The starting design is a 79-residue minibinder set against a bacterial protein with an ArsR-type helix-turn-helix domain.

Target: MPDAEGHPAVDEIELVSVLAALADPLRLEVVQKLLIEAEGAERHCTSFGLPVSKSTRSHHFKVLREAGLIKQVDRGNSRMAQLRRSDIDARFPGLLDAVATAPA

Starting design: MLDFFRRQVRRLIRRVRNPRKVRRIRRISRAAIRLYRRRRRRGGGDDDDDDDDDDARSAHLLMLLFLAYIKYLAYNDDN

Computed backbone of the complex, before any changes:
Amino acid sequence: MPDAEGHPAVDEIELVSVLAALADPLRLEVVQKLLIEAEGAERHCTSFGLPVSKSTRSHHFKVLREAGLIKQVDRGNSRMAQLRRSDIDARFPGLLDAVATAPA
Amino acid sequence: MLDFFRRQVRRLIRRVRNPRKVRRIRRISRAAIRLYRRRRRRGGGDDDDDDDDDDARSAHLLMLLFLAYIKYLAYNDDN
Repeated sequence: MPDAEGHPAVDEIELVSVLAALADPLRLEVVQKLLIEAEGAERHCTSFGLPVSKSTRSHHFKVLREAGLIKQVDRGNSRMAQLRRSDIDARFPGLLDAVATAPA
Repeated sequence: MLDFFRRQVRRLIRRVRNPRKVRRIRRISRAAIRLYRRRRRRGGGDDDDDDDDDDARSAHLLMLLFLAYIKYLAYNDDN
């Protein structure tokens, strides 16, 4: 069962869910931007410049969170996003490397 | 897209010696095809044509991501 915020445990992360979540141009862009940051980097969810409404942005991050790709962290009135890189690498070695070089 | 995806998977499977990995790749490939078809159908939404290009792009991206991962699996040395 995922935690109360919808973050699956590492052993609950499924390949099909991860790839389905990445199969959207905006979500792929978010993950690719996080991949070029230092491991453990946190970015404000608005810093990705997604050209969508707040509710649509919230939906995209929910999909990424529930697939196990990101962890969202509350910092006061801000929500930060962090790639769950070590977890995805542990479950699916090579997947994030393939994602980093995928043409969008 | 499905014909292209199937051709690429068949080509990659010829490189794989481990029969368990072949079965894993075929299982992943079948899941990819099911998701692709669902996204193509859902994009049609029965009566909403304006979303078809976005769902087609999403379905196309889905197949490319699956193919990239299957390629990794086929070239990995766990044989």

The binder's third helix supplies most of the contacts, laying Leu61, Leu62, Leu65, Phe66 and Tyr69 along a largely nonpolar stretch of the target from Leu15 to Leu28. The binder's Tyr69 and Tyr72 also reach the target around Gly94. From the second helix, Ile28 and Leu35 meet the target's Leu15 and Val16, while Arg39 hydrogen-bonds to its backbone.

Every structure and binding outcome here is computed, not measured. Each trial changes the binder and is compared with the current lead, initially the starting design.

Q: Binder Phe66 rests against the target's Leu19. Is changing Phe66 to Val predicted to strengthen the binder's hold?

A: No, predicted binding gets weaker. Valine still reaches Leu19, and binder Leu62 now does too, but binder Leu65 loses the target's Ala23. The small, branched side chain may cover this nonpolar patch less well than the ring.

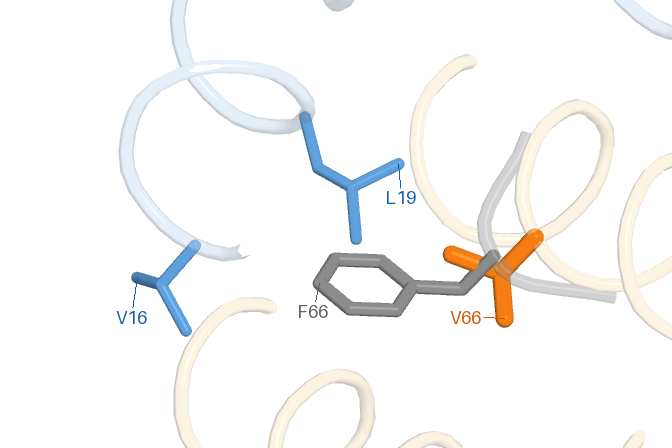
Phe66 to Val beside target Val16 and Leu19, with the old side chain gray, the new one orange and target residues blue. Each close-up shows one of several predicted models, with close polar atoms joined by dashes; the description keeps to bonds found in a majority of the models.

Q: Binder Leu35 touches the target's Val16. Is the Leu35 to Phe variant expected to bind worse?

A: Yes, worse. Phenylalanine keeps the Val16 contact without finding another, and binder Leu65 again leaves the target's Ala23. Extra nonpolar bulk seems to offer nothing here.

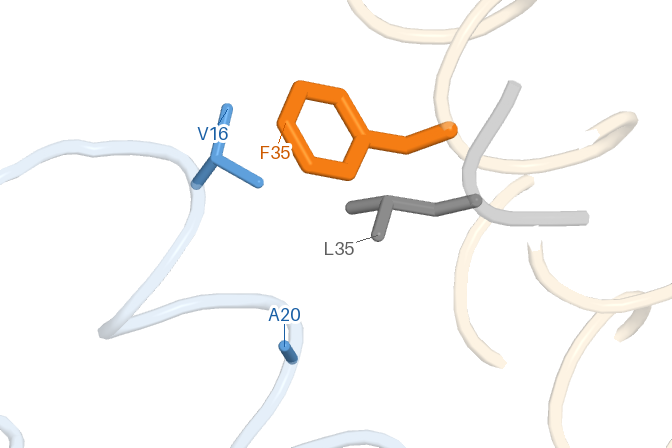
Leu35 to Phe beside target Val16 and Ala20.

Q: Binder Leu35 meets the target's Val16, and Tyr72 lies against its Pro93 and Gly94. How would predicted binding shift with Leu35 to Glu and Tyr72 to Gln?

A: It would probably strengthen, and this pair becomes the current lead. Glu35 still touches Val16, while Gln72 contacts the target's Ala98 instead. Binder Leu62 gains the target's Leu19, and binder Arg39 loses a hydrogen bond to Ala23 but is no longer near the target's Arg27. Relief from that like-charge pairing may help, though neither change can be credited alone.

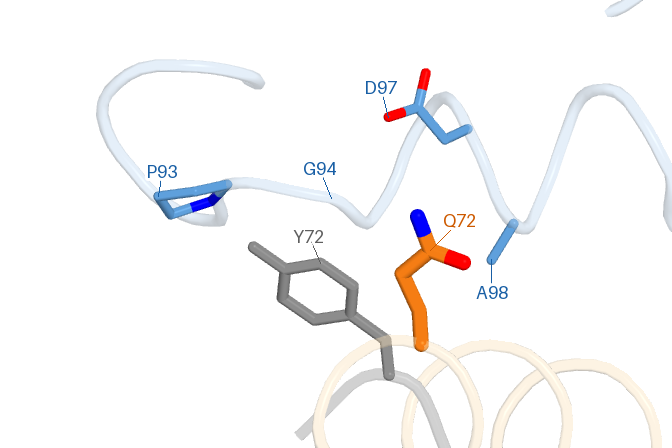
Tyr72 to Gln beside target Pro93, Gly94, Asp97 and Ala98.

Q: Binder Leu12, in the first helix, has no lasting contact with the target. Would Leu12 to Ala tighten or loosen the modelled grip?

A: Neither, likely. Alanine also stays clear of the target. Binder Phe66 gains the target's Leu15 while binder Arg39 loses its hydrogen bond to Ala20, small adjustments that may offset each other.

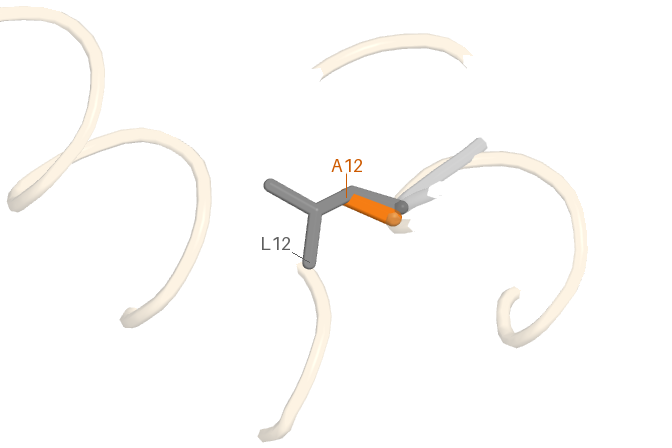
Leu12 to Ala, with no target residue near enough to draw.

Q: Binder Leu61 spans the target's Ala23, Asp24, Pro25 and Leu28, and Leu65 covers its Leu22 and Ala23. Suppose someone swapped in Leu61 to Ile and Leu65 to Asn. Would that be a predicted upgrade?

A: No, a large downgrade. Ile61 keeps only Ala23 and Pro25, and Asn65 trades its nonpolar contacts for a hydrogen bond to the Leu22 backbone. That bond probably cannot repay the lost packing in the middle of the interface, although the two changes are not separated.

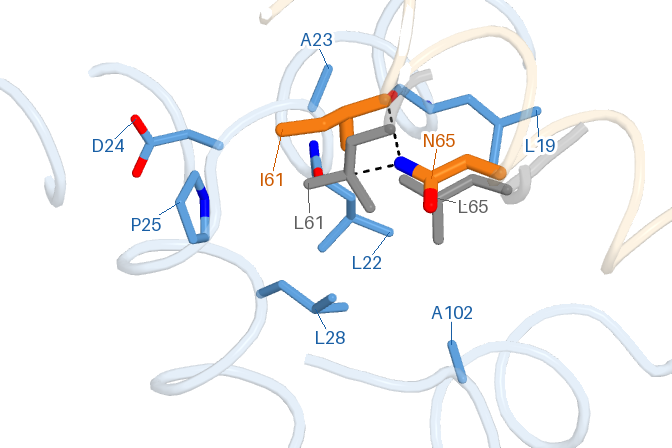
Leu61 to Ile and Leu65 to Asn beside target Leu22, Ala23, Asp24, Pro25 and Leu28.

Q: Binder Phe5 sits in the first helix without a stable target contact. Does Phe5 to Arg strengthen the predicted hold?

A: No, predicted binding gets much weaker. Arginine makes no stable contact either, yet binder Phe66 loses the target's Val16 and Leu19, and binder Leu65 loses Ala23. Perhaps Phe5 supports the binder's own fold, a job a charged side chain would do poorly.

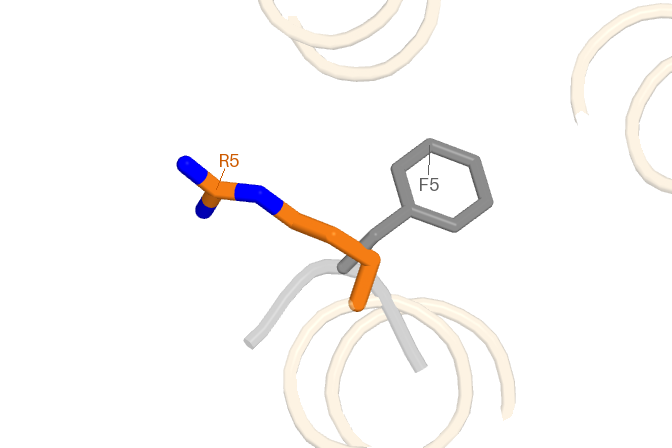
Phe5 to Arg, with no target residue within drawing range.

Q: Binder Gln8 has no regular target partner, while Phe66 touches the target's Val16 and Leu19 in the current lead. Is the variant with Gln8 to Glu and Phe66 to Thr expected to bind worse?

A: No, about equally. Glu8 stays off the target, Thr66 keeps only Leu19, and binder Glu35 loses Val16. Binder Arg39 regains its hydrogen bond to the target's Ala23, along with its closeness to Arg27. The contacts do not explain why threonine is tolerated when valine was not, but both the lead and the accompanying change differ.

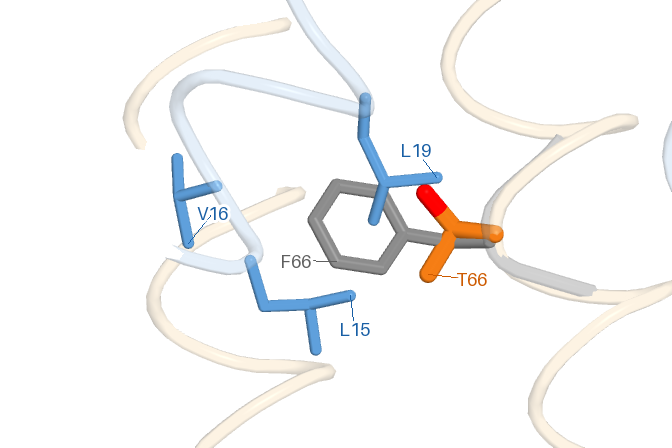
Phe66 to Thr beside target Leu15, Val16 and Leu19.

Q: Binder Ser58 just grazes the target's Ala23, and Tyr69 lies against its Leu15, Gly94 and Leu95. How would predicted binding shift with Ser58 to Asp and Tyr69 to Phe?

A: It would probably not shift. Phe69 keeps all three contacts, suggesting that the ring matters more than the hydroxyl. Asp58 brings a negative charge near the target's Asp24, with no evident net cost for the pair.

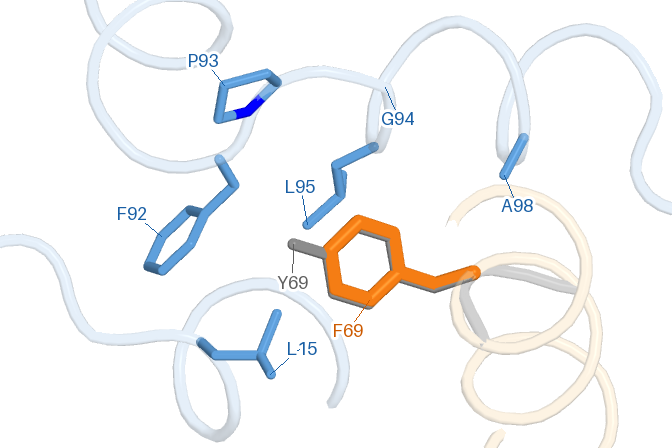
Tyr69 to Phe beside target Leu15, Gly94 and Leu95.

Q: Binder Ile28 touches the target's Leu15, and Leu61 covers Ala23 through Pro25 plus Leu28. Would Ile28 to Trp with Leu61 to Gly tighten or loosen the modelled grip?

A: Loosen it. Trp28 keeps Leu15 and adds the target's Phe92, but Gly61 only brushes Ala23. The binder shifts position, and its Leu62 loses Ala23. Removing a well-placed side chain is a plausible cause, though the bulky tryptophan may also contribute.

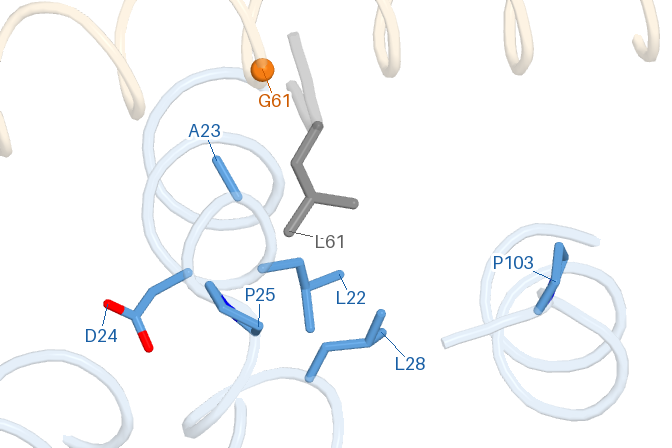
Leu61 to Gly beside target Ala23, Asp24, Pro25 and Leu28.

Q: Binder Leu61 sits against the target's Ala23, Asp24, Pro25 and Leu28. Suppose someone swapped in Leu61 to Phe. Would that be a predicted upgrade?

A: No, more of a wash, so leucine stays. Phenylalanine reaches the same target residues. This spot apparently accepts a larger nonpolar group that preserves the coverage, which the earlier isoleucine and glycine variants did not.

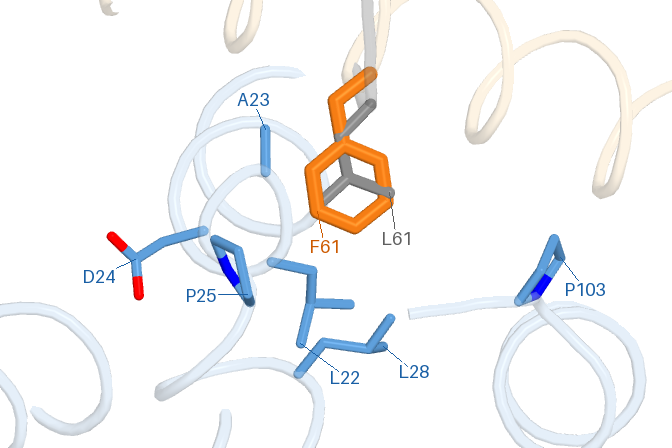
Leu61 to Phe beside target Ala23, Asp24, Pro25 and Leu28.

Q: Binder Arg39 hydrogen-bonds to the backbone of the target's Ala20, and Leu62 touches its Leu19 and Ala23. Are Arg39 to Met and Leu62 to Phe predicted to strengthen the hold?

A: No, predicted binding stays roughly where it was. Met39 leans on Ala20, and Phe62 meets Val16, Leu19 and Ala20. Meanwhile binder Leu61 loses the target's Pro25, Leu65 loses Ala23, and Phe66 loses Val16. The new ring seems to gain contacts at its neighbors' expense.

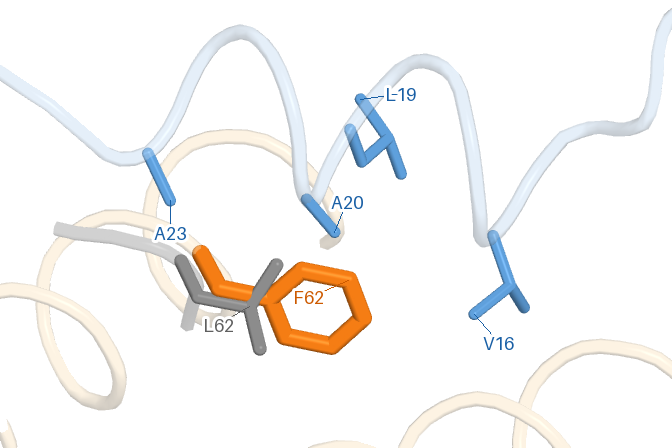
Leu62 to Phe beside target Val16, Leu19, Ala20 and Ala23.

Q: Binder Ser58 skims the target's Ala23, while Phe66 contacts its Val16 and Leu19. Is the variant with Ser58 to Tyr and Phe66 to Gln expected to bind worse?

A: Yes, far worse. The complex has no reliable modelled arrangement, so new contacts cannot be read. Tyrosine might crowd the interface, or glutamine might suit the nonpolar patch poorly, but this pair cannot tell us which.

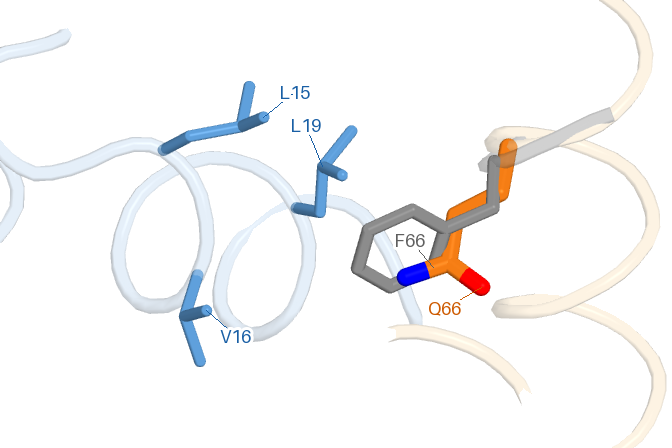
Phe66 to Gln with target Leu15, Val16 and Leu19.

Q: Binder Leu62 bridges the target's Leu19 and Ala23. How would predicted binding shift with Leu62 to Val?

A: It would likely weaken. Valine keeps only Ala23, and binder Leu65 loses its own contact with that residue. One carbon shorter, valine probably lacks the reach to span both sites.

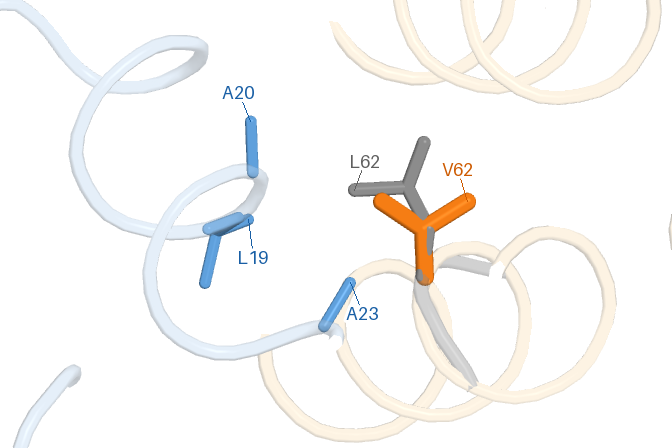
Leu62 to Val beside target Leu19, Ala20 and Ala23.

Q: Binder Phe66 lies on the target's Val16 and Leu19. Would Phe66 to Tyr tighten or loosen the modelled grip?

A: Tighten it. Tyr66 joins Glu35 and Gln72 in the current lead. It keeps Leu19 but not Val16, and binder Arg39 loses its hydrogen bond to the target's Ala20. The ring can still cover Leu19, but no hydrogen bond from the new hydroxyl to the target appears, so the contacts leave the gain unexplained.

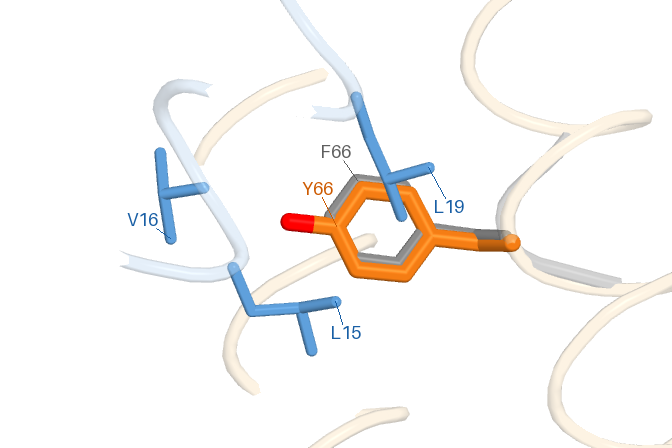
Phe66 to Tyr beside target Leu15, Val16 and Leu19.

Q: Binder Gly43, at the end of the second helix, has no lasting target contact, while Leu62 meets the target's Leu19 and Ala23. Suppose someone swapped in Gly43 to Ala and Leu62 to Phe. Would that be a predicted upgrade?

A: No, a steep downgrade. Ala43 stays off the target. Phe62 adds Val16 and Ala20, but binder Leu61 again loses Pro25 and Leu65 loses Ala23. Similar losses accompanied a neutral result earlier, so the missing glycine, or the ring's fit alongside Tyr66 and Arg39, may also matter.

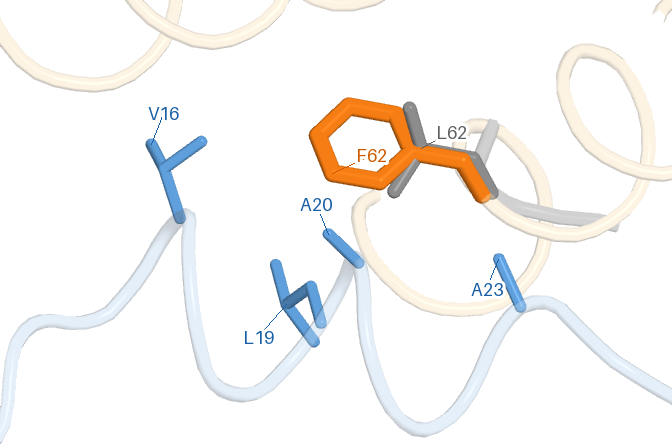
Leu62 to Phe, from the Ala43 variant, beside target Val16, Leu19, Ala20 and Ala23.

Q: Binder Gly45 lies in a loop with no stable target partner, and Leu62 touches the target's Leu19 and Ala23. Are Gly45 to Ala and Leu62 to Phe predicted to strengthen the hold?

A: No, predicted binding gets much weaker. Ala45 finds no partner, and Phe62 repeats the previous trial's contacts, with the same losses for binder Leu61 and Leu65. The shared phenylalanine is a suspect, but both variants also replace a flexible glycine near the turn.

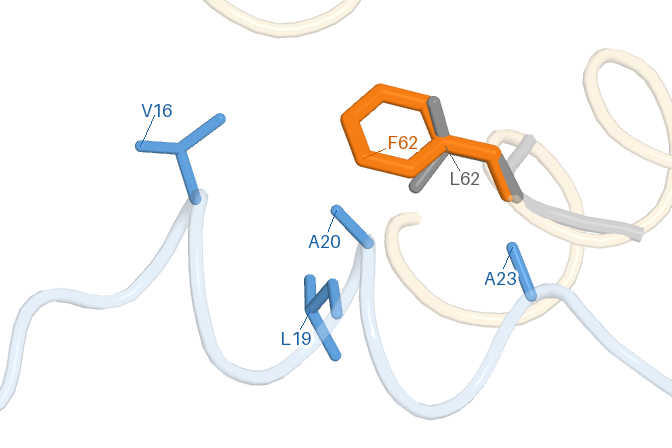
Leu62 to Phe, from the Ala45 variant, beside target Val16, Leu19, Ala20 and Ala23.

Q: Binder Ile28, within the second helix, rests on the target's Leu15. Is the Ile28 to Pro variant expected to bind worse?

A: Yes, much worse, and its placement on the target becomes uncertain. Proline lacks the backbone hydrogen that a helix needs for its internal bonding, so the damage probably extends beyond one contact to the helix itself.

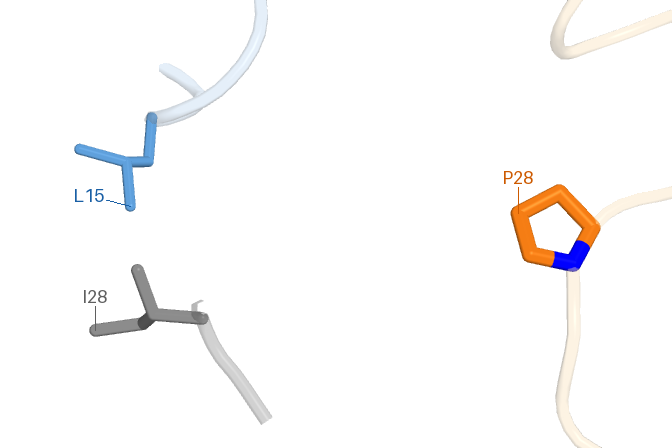
Ile28 to Pro beside target Leu15, with the variant overlaid on the earlier design's pose.

Q: In the current lead, binder Arg39 only brushes the target's Ala20 and Ala23, and Leu64 grazes its Pro103. How would predicted binding shift with Arg39 to Met and Leu64 to Arg?

A: It would probably not shift. Met39 skims Ala23, Arg64 lightly meets Pro103 and Ala104, and binder Leu65 loses Ala23. Both positions seem peripheral enough to accept charged or nonpolar side chains.

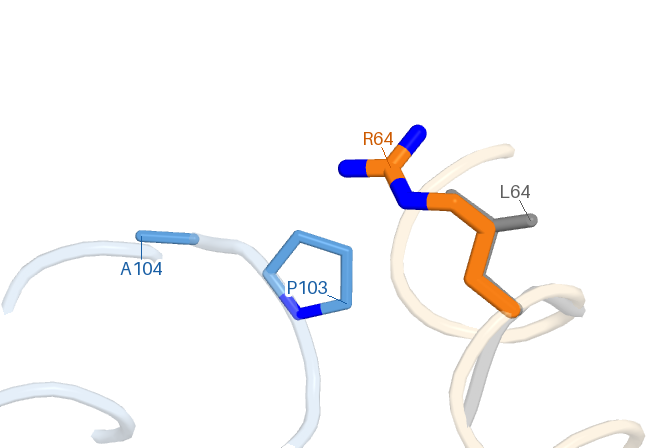
Leu64 to Arg beside target Pro103 and Ala104.

Q: Binder Arg24 has no regular contact with the target, while Leu62 spans the target's Leu19 and Ala23. Would Arg24 to Tyr with Leu62 to Phe tighten or loosen the modelled grip?

A: Loosen it. Tyr24 stays off the target, and Phe62 touches Val16, Leu19 and Ala20 but not Ala23. Binder Leu61 and Leu65 lose Pro25 and Ala23, respectively, as in every Phe62 variant. That recurrence suggests the ring displaces its neighbors, although it is never tested alone.

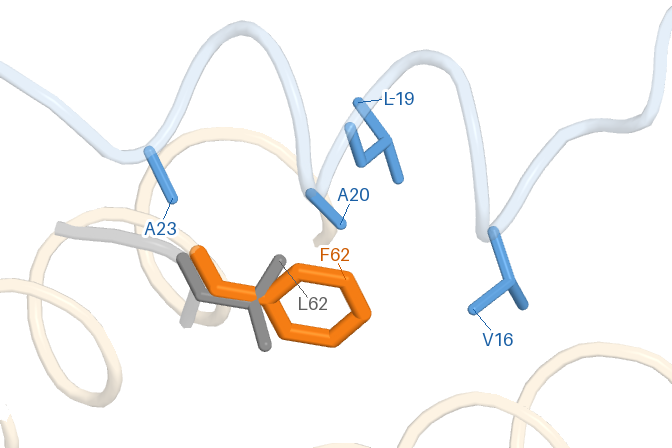
Leu62 to Phe, from the Tyr24 variant, beside target Val16, Leu19, Ala20 and Ala23.

The best design overall carries Leu35 to Glu, Phe66 to Tyr and Tyr72 to Gln. It is predicted to bind better than the start, with a confidently modelled interface.

Final design: MLDFFRRQVRRLIRRVRNPRKVRRIRRISRAAIREYRRRRRRGGGDDDDDDDDDDARSAHLLMLLYLAYIKQLAYNDDN

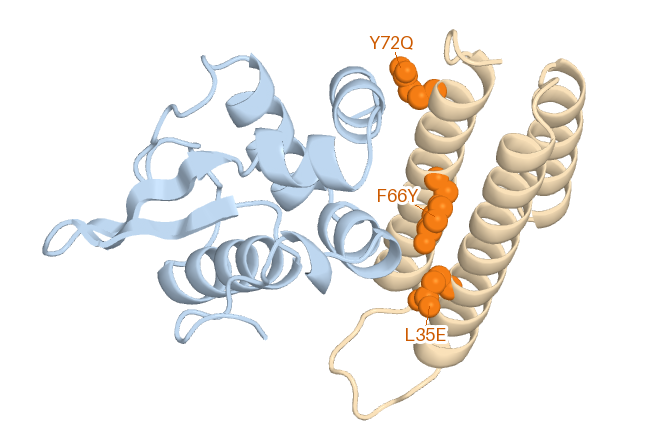
The whole final complex, with the target pale blue, the binder pale orange and side chains that differ from the start as orange spheres.

The predictions favor a well-fitted nonpolar face on the binder's third helix. Position 61 does well with leucine or phenylalanine over the target's Ala23 to Leu28. Leucine suits position 62, between Leu19 and Ala23, and position 65, against Leu22 and Ala23. Tyrosine fares best at 66, on Leu19, and either tyrosine or phenylalanine serves at 69, against Leu15, Gly94 and Leu95. Around this face, the favored binder keeps Ile28 on the target's Leu15 and pairs polar Glu35 and Gln72 beside Val16 and Ala98.

The predictions argue against valine at binder position 62 or 66, phenylalanine at 35, proline at 28 and arginine in place of Phe5. With less certainty, since these came in pairs, they also discourage isoleucine or glycine at 61, phenylalanine at 62, asparagine at 65, and tyrosine at 58 with glutamine at 66.